The starting design was a 121-residue nanobody that sat against its target, an SH3 ligand-binding protein from an Acidobacteriota bacterium, mainly by way of its CDR3 loop. All structures and binding effects here came from computation, not experiment.

Target sequence: MQTPHRKVRIKLEHRIEYPDPIRVEAGERVNVGREDADSPGWKWCKAADGREGWVPVELLSGEGAEATVLQDYSARELEVRPGEEVIVEEARHDWLLVRNGEGKRGWIPAWNTEPL

Starting nanobody: QVQLVESGGGLVQPGGSLRLSCAASGIDIRIYIVGWYRQAPGKQRELVARSIWEDSIKYADSVKGRFTISRDNDKSTVYLQMNSLKPEDTAVYYCNIKRFSLTPEIPDESWGQGTQVTVSS

Computed backbone of the complex, before any changes:
């Protein structure tokens, strides 16, 4: 039995305040910075184009001040409002990469969602 | 602008109990990491208790089994129940809320003004 991409319902609003988050393709090198003690699994990174953002540690090759990104990634978040249904494409460290009915993709906190 | 108002501090004898409250009016604390920190004179502020999401709670070793953090989401209020208090618990206690997002390096974070807890022996 195959499990399709699951849908979830938004229970808490998510708004974004920061334009231009980090966006990288597989094979790009990034500078790797600090972790946040309260949000394990993310490291602050800076791409060659100057964009910055939190990146899942499993997408970074090796340890140290620089890493190669292992998969295309953007820290783009998605604005969502209660009652929306979205399709979950990935789940990483309490965040979900989702796609809405307009085809827009972005990250939202998993806690903002509930099962259908 | 988030306003945090602590209450419930005071003077108590060793072995006593206090319940601290932190009112976070006007915000939905369910989307925040919430915590209590304390600072004794001449010392750095240290973590006491932190609630990350539902059941992800961390306590300082020195307070485990004696202190309990909790939330009342309907009242946007965070609590710290402090039992079996010791003179070493004397400090100013600060409420903290923090929201992690994927873009800002420094999380959106707010602190209360603090409430004094004094355990006299």
């Amino acid at each position: 039995m195959q499990t399709p991409h699951r849908k979830v319902r938004i229970k808490l609003e998510h708004r974004i305040e920061y334009p231009d988050p980090i966006r990288v393709e597989a094979g790009e090198r990034v500078n790797v910075g600090r972790e946040d003690a309260d949000s394990p699994g993310w490291k602050w990174c800076k791409a060659a184009d100057g964009r910055e953002g939190w990146v899942p540690v499993e997408l970074l090759s090796g340890e140290g001040a620089e890493a190669t990104v292992l998969q295309d990634y953007s820290a783009r978040e998605l604005e969502v409002r209660p009652g929306e249904e979205v399709i979950v494409e990935e789940a990483r460290h309490d965040w979900l990469l989702v796609r809405n009915g307009e085809g827009k993709r972005g990250w939202i906190p998993a806690w903002n969602t509930e099962p259908l | 602008q988030v306003q945090l108002v602590e209450s419930g501090g005071g003077l108590v004898q060793p072995g006593g109990s206090l319940r601290l409250s932190c009112a976070a009016s006007g915000i939905d604390i369910r989307i925040y990491i919430v915590g209590w920190y304390r600072q004794a004179p001449g010392k750095q502020r240290e973590l006491v208790a932190r609630s990350i999401w539902e059941d992800s709670i961390k306590y300082a070793d020195s307070v485990k089994g004696r202190f309990t953090i909790s939330r009342d989401n309907d009242k946007s209020t965070v609590y710290l129940q402090m039992n079996s208090l010791k003179p070493e618990d004397t400090a100013v206690y600060y409420c903290n809320i923090k929201r992690f997002s994927l873009t800002p390096e420094i999380p959106d974070e707010s602190w209360g003004q603090g409430t004094q807890v004094t355990v006299s022996s």

Residues are numbered sequentially along each chain, not by an antibody scheme. In CDR3, Phe100 and Leu102 nestled among the target's tryptophans, and Leu102 paired its backbone with target Trp54. From CDR2, Arg50 formed a salt bridge with target Asp38, while Trp53 leaned on target Trp111.

Round 1 tested Pro104Val, and the variant's predicted binding was stronger than the starting design's. Proline had rested on target Tyr18, whereas valine lay against Glu17. The backbone hydrogen bond to target Trp54 survived, and binder Ser101 added another, perhaps because losing the proline ring let the loop settle. This became the working design.

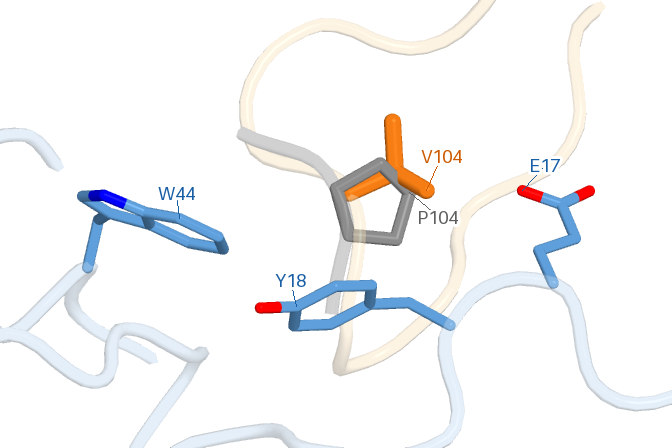
Pro104Val beside target Glu17, Tyr18 and Trp44, with the old side chain gray, the new one orange and target residues blue. The close-ups each come from a single predicted structure, whose polar contacts are dashed; some don't hold up in repeat predictions, and the text doesn't count them.

In round 2, the binder with Ser56Trp was predicted to underperform the working design. Serine had made no lasting contact, and the much larger tryptophan only grazed target Asp94, apparently adding bulk without finding a surface to cover.

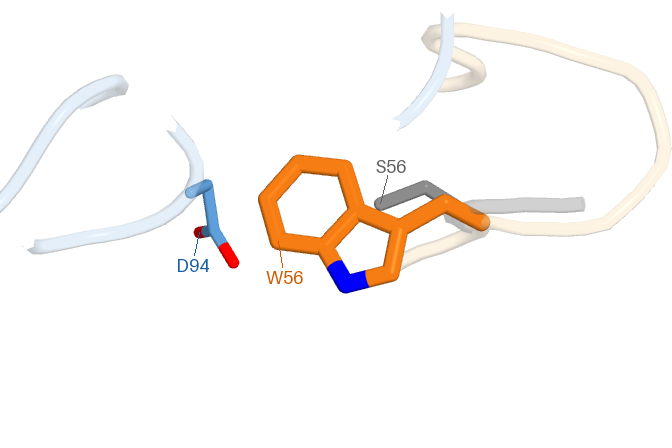
Ser56Trp near target Asp94, with the old binder laid onto the new pose.

Round 3 paired Trp53Phe with Thr103Pro, and the modelled result was worse binding. Both new residues kept their target partners: Asp94 and Trp111 for position 53, and Tyr18, Pro21 and Glu77 for position 103. Binder Ser101 lost its backbone bond to Trp54, a possible cost that could not be pinned on either mutation.

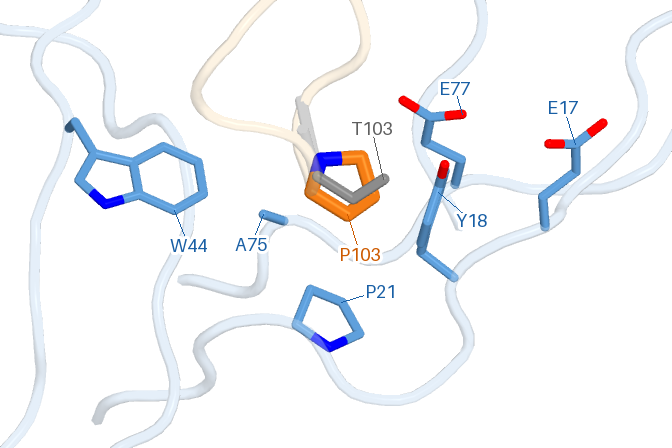
Thr103Pro among target Tyr18, Pro21 and Glu77.

Round 4 set a Val104Pro and Ile106Leu variant against the working design, and the better predicted binder was the working design. Proline returned to target Tyr18 and the Ser101 bond vanished, undoing round 1. Leucine barely reached target Arg34, where isoleucine had packed, and binder Glu105 lost a hydrogen bond to target Trp44.

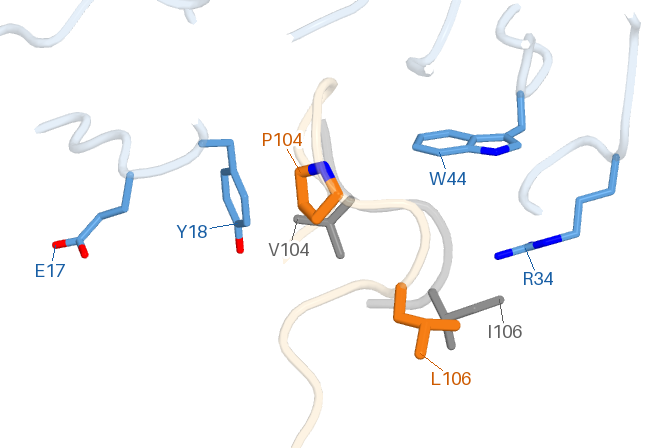
Val104Pro and Ile106Leu with target Glu17, Tyr18, Arg34 and Trp44.

For Ile33Arg with Leu102Phe in round 5, the calculation suggested poorer binding. Arginine gained a salt bridge to target Asp36 and a hydrogen bond to Ser39, and phenylalanine kept leucine's contacts while adding Ala75. Binder Phe100, however, lost target Trp42, so the larger ring may have crowded its neighbor.

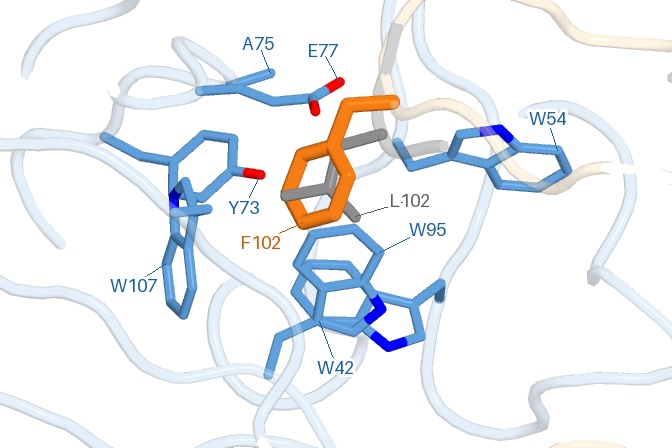
Leu102Phe among target Trp42, Ala75, Glu77, Trp95 and Trp107.

With Asp28Tyr, Arg50Tyr, Trp53Asn and Arg99Gln in round 6, the modelled complex seemed more loosely bound. Tyr28 gained packing against target Leu12, but the other three all gave something up. Tyr50 could not keep the salt bridge to target Asp38, Asn53 hardly reached Trp111, and Gln99 dropped the hydrogen bond to His14.

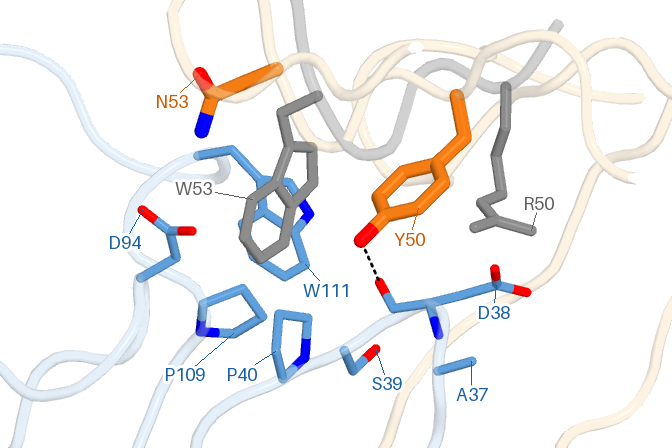
Arg50Tyr and Trp53Asn near target Asp38, Asp94 and Trp111.

Round 7 assessed Arg50Thr with Glu105Arg, and predicted binding was weaker than the working design's. The short threonine lost target Asp38 altogether. Arg105 still lay on target Trp44 but lacked glutamate's hydrogen bonds to it and to Arg34. Removing a like-charge pairing with target Glu52 evidently did not compensate.

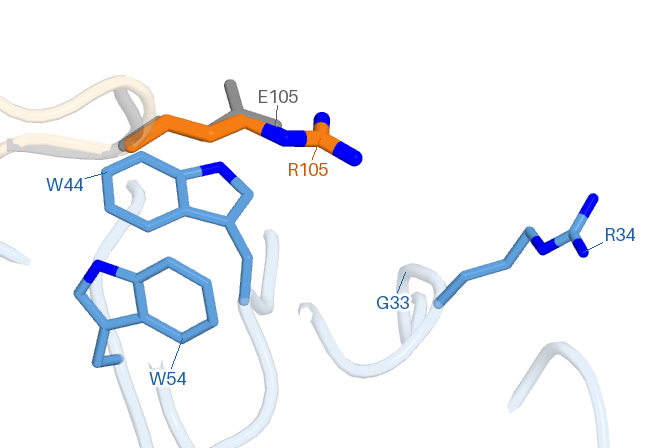
Glu105Arg beside target Arg34 and Trp44.

The round 8 binder, with Leu102Val, fell short of the working design in the prediction. Valine kept every partner and added target Ala75, so the contacts alone did not explain the loss. Shorter and branched nearer the backbone, it plausibly filled the tryptophan pocket less snugly.

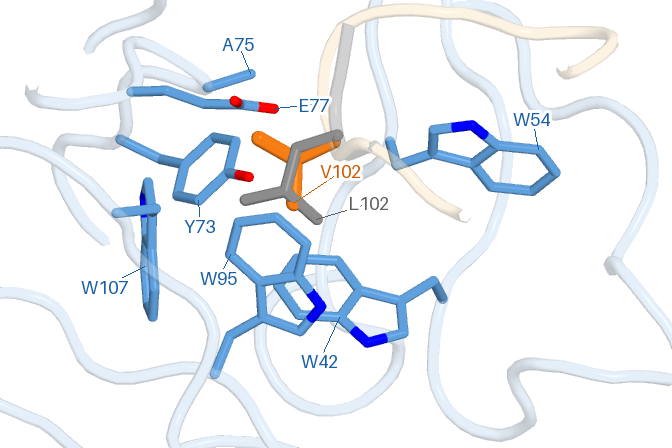
Leu102Val among target Trp42, Trp54, Ala75, Trp95 and Trp107.

Round 9 combined Asp28Glu, Ile33Asn, Arg50Glu and Leu102Ile, and predicted binding came out far worse. No reliable pose emerged, so there were no new contacts to read. An acid in place of Arg50 might repel target Asp38, and isoleucine might share valine's poor fit, but both are conjecture.

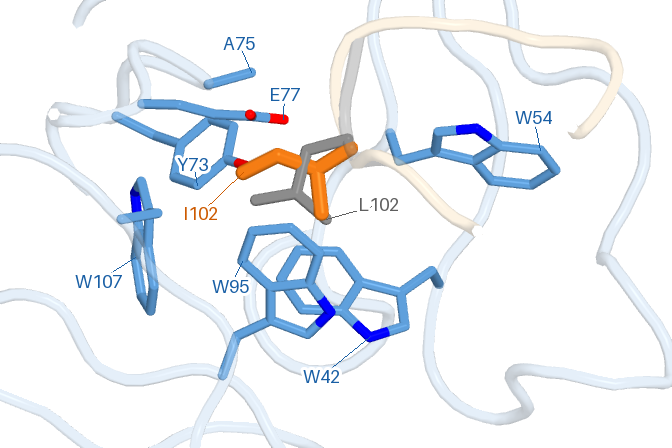
Leu102Ile with target Trp42, Trp54, Trp95 and Trp107.

Between the working design and the Ile52Leu variant of round 10, neither was the clearly better predicted binder. Isoleucine had packed against target Asp38 and leucine merely brushed it, suggesting that this contact mattered little. The mutation was not kept.

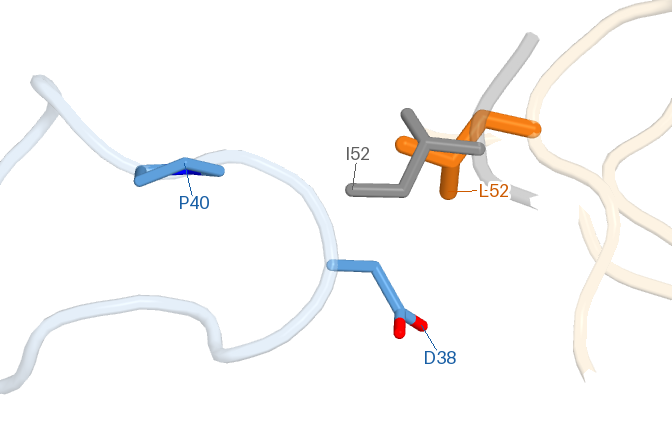
Ile52Leu near target Asp38 and Pro40.

Evaluating Thr103Met in round 11 suggested essentially unchanged binding. The longer methionine traded target Tyr18 for Ile16 while holding Pro21 and Glu77, apparently an even exchange. The working design still carried only Pro104Val.

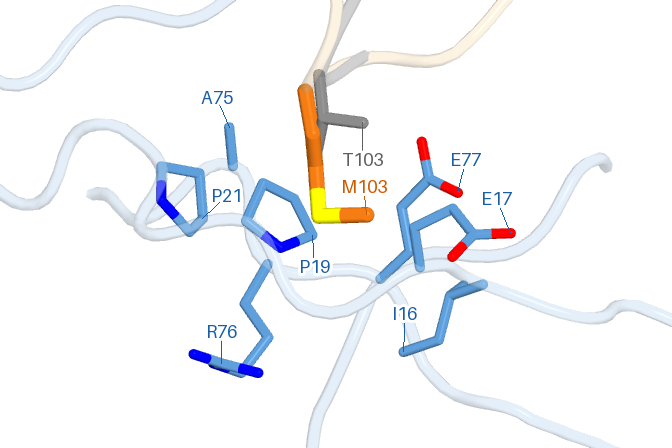
Thr103Met among target Ile16, Pro21 and Glu77.

With Ile52Leu, Trp53Ser, Ser56Trp and Thr103Met together in round 12, the modelled complex seemed more tightly bound. Leu52 moved from target Asp38 to Trp111, and the small Ser53 hydrogen-bonded to that tryptophan's backbone. Trp56 now covered target Asp94, Ala110 and Trp111, while Met103 reached Ile16 and Pro19. Binder Tyr37, in the framework, also engaged target Asp38.

Three of these mutations had been neutral or harmful alone. Shrinking residue 53 may have let Trp56 take over the Trp111 surface, though Trp53Ser was never tested by itself. All four entered the working design.

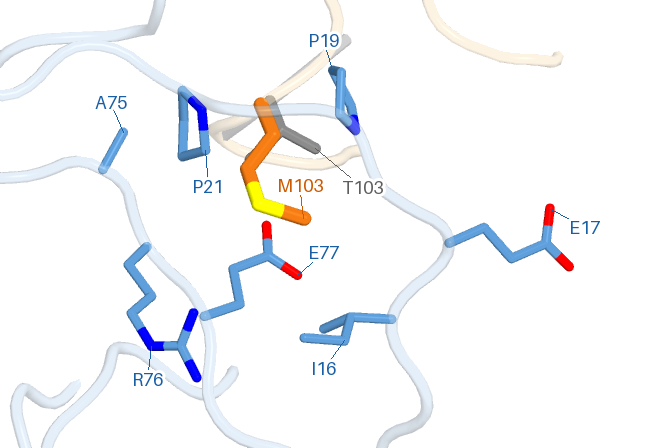
Thr103Met with target Ile16, Pro19, Pro21 and Glu77.

Round 13 examined Trp56Asn with Met103Ser, whose computed binding was weaker than the new working design's. Asparagine left target Ala110 and Trp111 and only skimmed Asp94, which also lost its salt bridge with binder Lys58. Serine touched target Tyr18 and Pro21 but gave up Ile16, Pro19 and Glu77. Both smaller, polar residues probably covered too little surface.

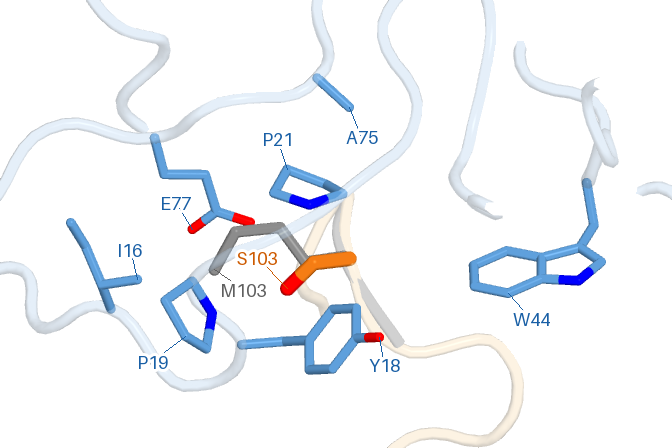
Met103Ser near target Ile16, Tyr18, Pro19 and Pro21.

In round 14, the binder with Arg50Lys, Ser53Tyr, Phe100Trp and Ser101Ile was predicted to trail the working design by a wide margin. Its pose was too uncertain to interpret. All four original residues had touched the target, with hydrogen bonds from Arg50 to Asp38, Ser53 to Trp111 and Ser101 to Glu77. Three replacements were bulkier, so crowding was one possible cause.

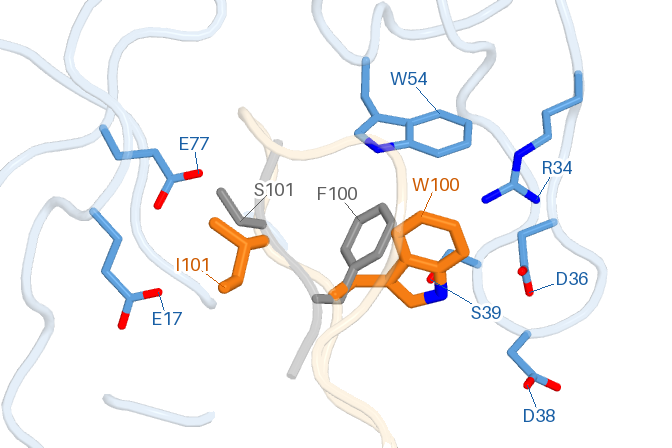
Phe100Trp and Ser101Ile near target Asp36, Ser39, Trp54 and Glu77.

Round 15 brought Leu52His, Asp55Trp, Trp56Phe and Phe100Gln, and the variant was expected to bind worse. His52 stayed on target Trp111, as did Phe56, which lost Asp94 and Ala110. Trp55 swapped a salt bridge with target Lys11 for packing and a hydrogen bond to Thr113's backbone. Gln100 bonded to target Ser39 but abandoned Trp54 and Trp95. The new polar contacts apparently did not repay the losses.

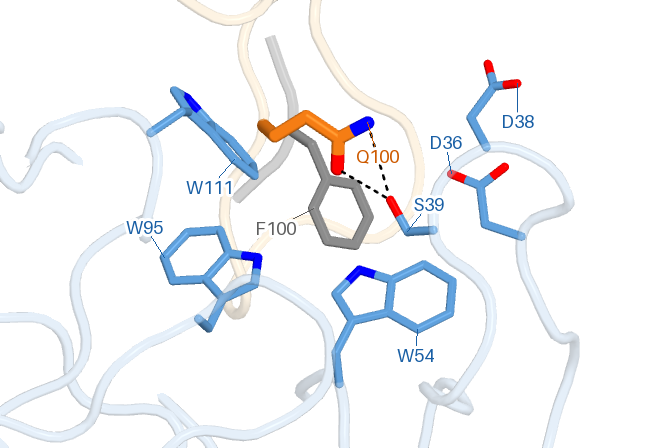
Phe100Gln with target Ser39, Trp54 and Trp95.

Round 16 compared the working design with an Ile33Val and Phe100Met variant, and the better predicted binder was the variant. Valine stayed on target Trp111, and methionine joined it there, leaving phenylalanine's partners Asp36, Ser39, Trp54 and Trp95. Binder Lys98 lost its salt bridges to target Asp36 and Asp38, while Arg99 gained one to Glu17 and Leu47 met Asp38. A flexible, nonpolar methionine may have suited the cluster around Trp111, but neither mutation was tested alone. Both were kept.

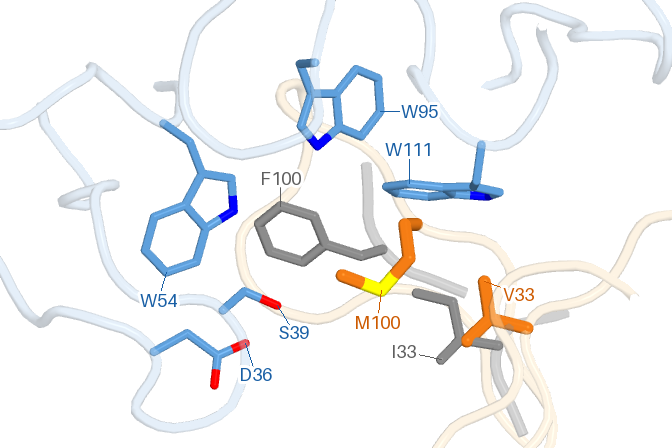
Phe100Met and Ile33Val with target Trp54, Trp95 and Trp111.

That variant was the best design overall, with a confidently modelled interface and far better predicted binding than the start. It carried Ile33Val, Ile52Leu, Trp53Ser, Ser56Trp, Phe100Met, Thr103Met and Pro104Val.

Final nanobody: QVQLVESGGGLVQPGGSLRLSCAASGIDIRIYVVGWYRQAPGKQRELVARSLSEDWIKYADSVKGRFTISRDNDKSTVYLQMNSLKPEDTAVYYCNIKRMSLMVEIPDESWGQGTQVTVSS

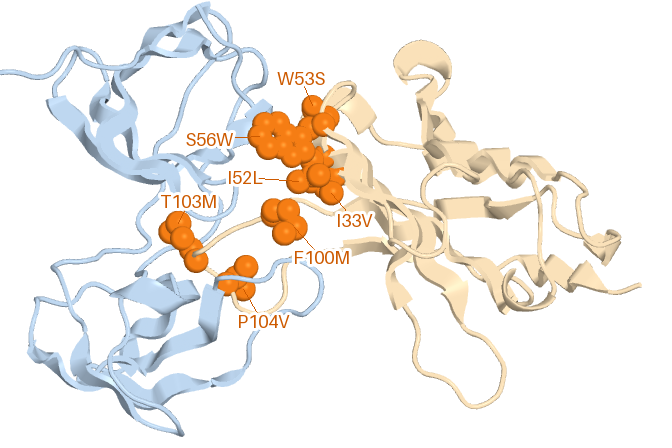
The whole final complex, with the target pale blue, the binder pale orange and side chains that differ from the start as orange spheres.

For this target, the predictions favored two nonpolar anchors. One was binder Leu102, seated among target Trp42, Trp54, Trp95 and Trp107, with valine rather than proline at 104 and backbone bonds from both to Trp54. The other was a cluster around target Trp111, built from binder Val33, Leu52, Met100 and a large Trp56 alongside a small Ser53. Around these, the favored designs kept polar partners: binder Arg50 and Tyr37 for target Asp38, Glu105 for Arg34, Asp55 for Lys11, Lys58 for Asp94 and Arg99 for Glu17. Position 103 accepted threonine or methionine.

The predictions argued against shortening Leu102, or adding Trp56 with its neighbors unchanged. With less certainty, since these changes came in groups, they also disfavored any other swap tried at Leu102, replacing Arg50, and putting polar side chains in place of the nonpolar ones at 56 and 100.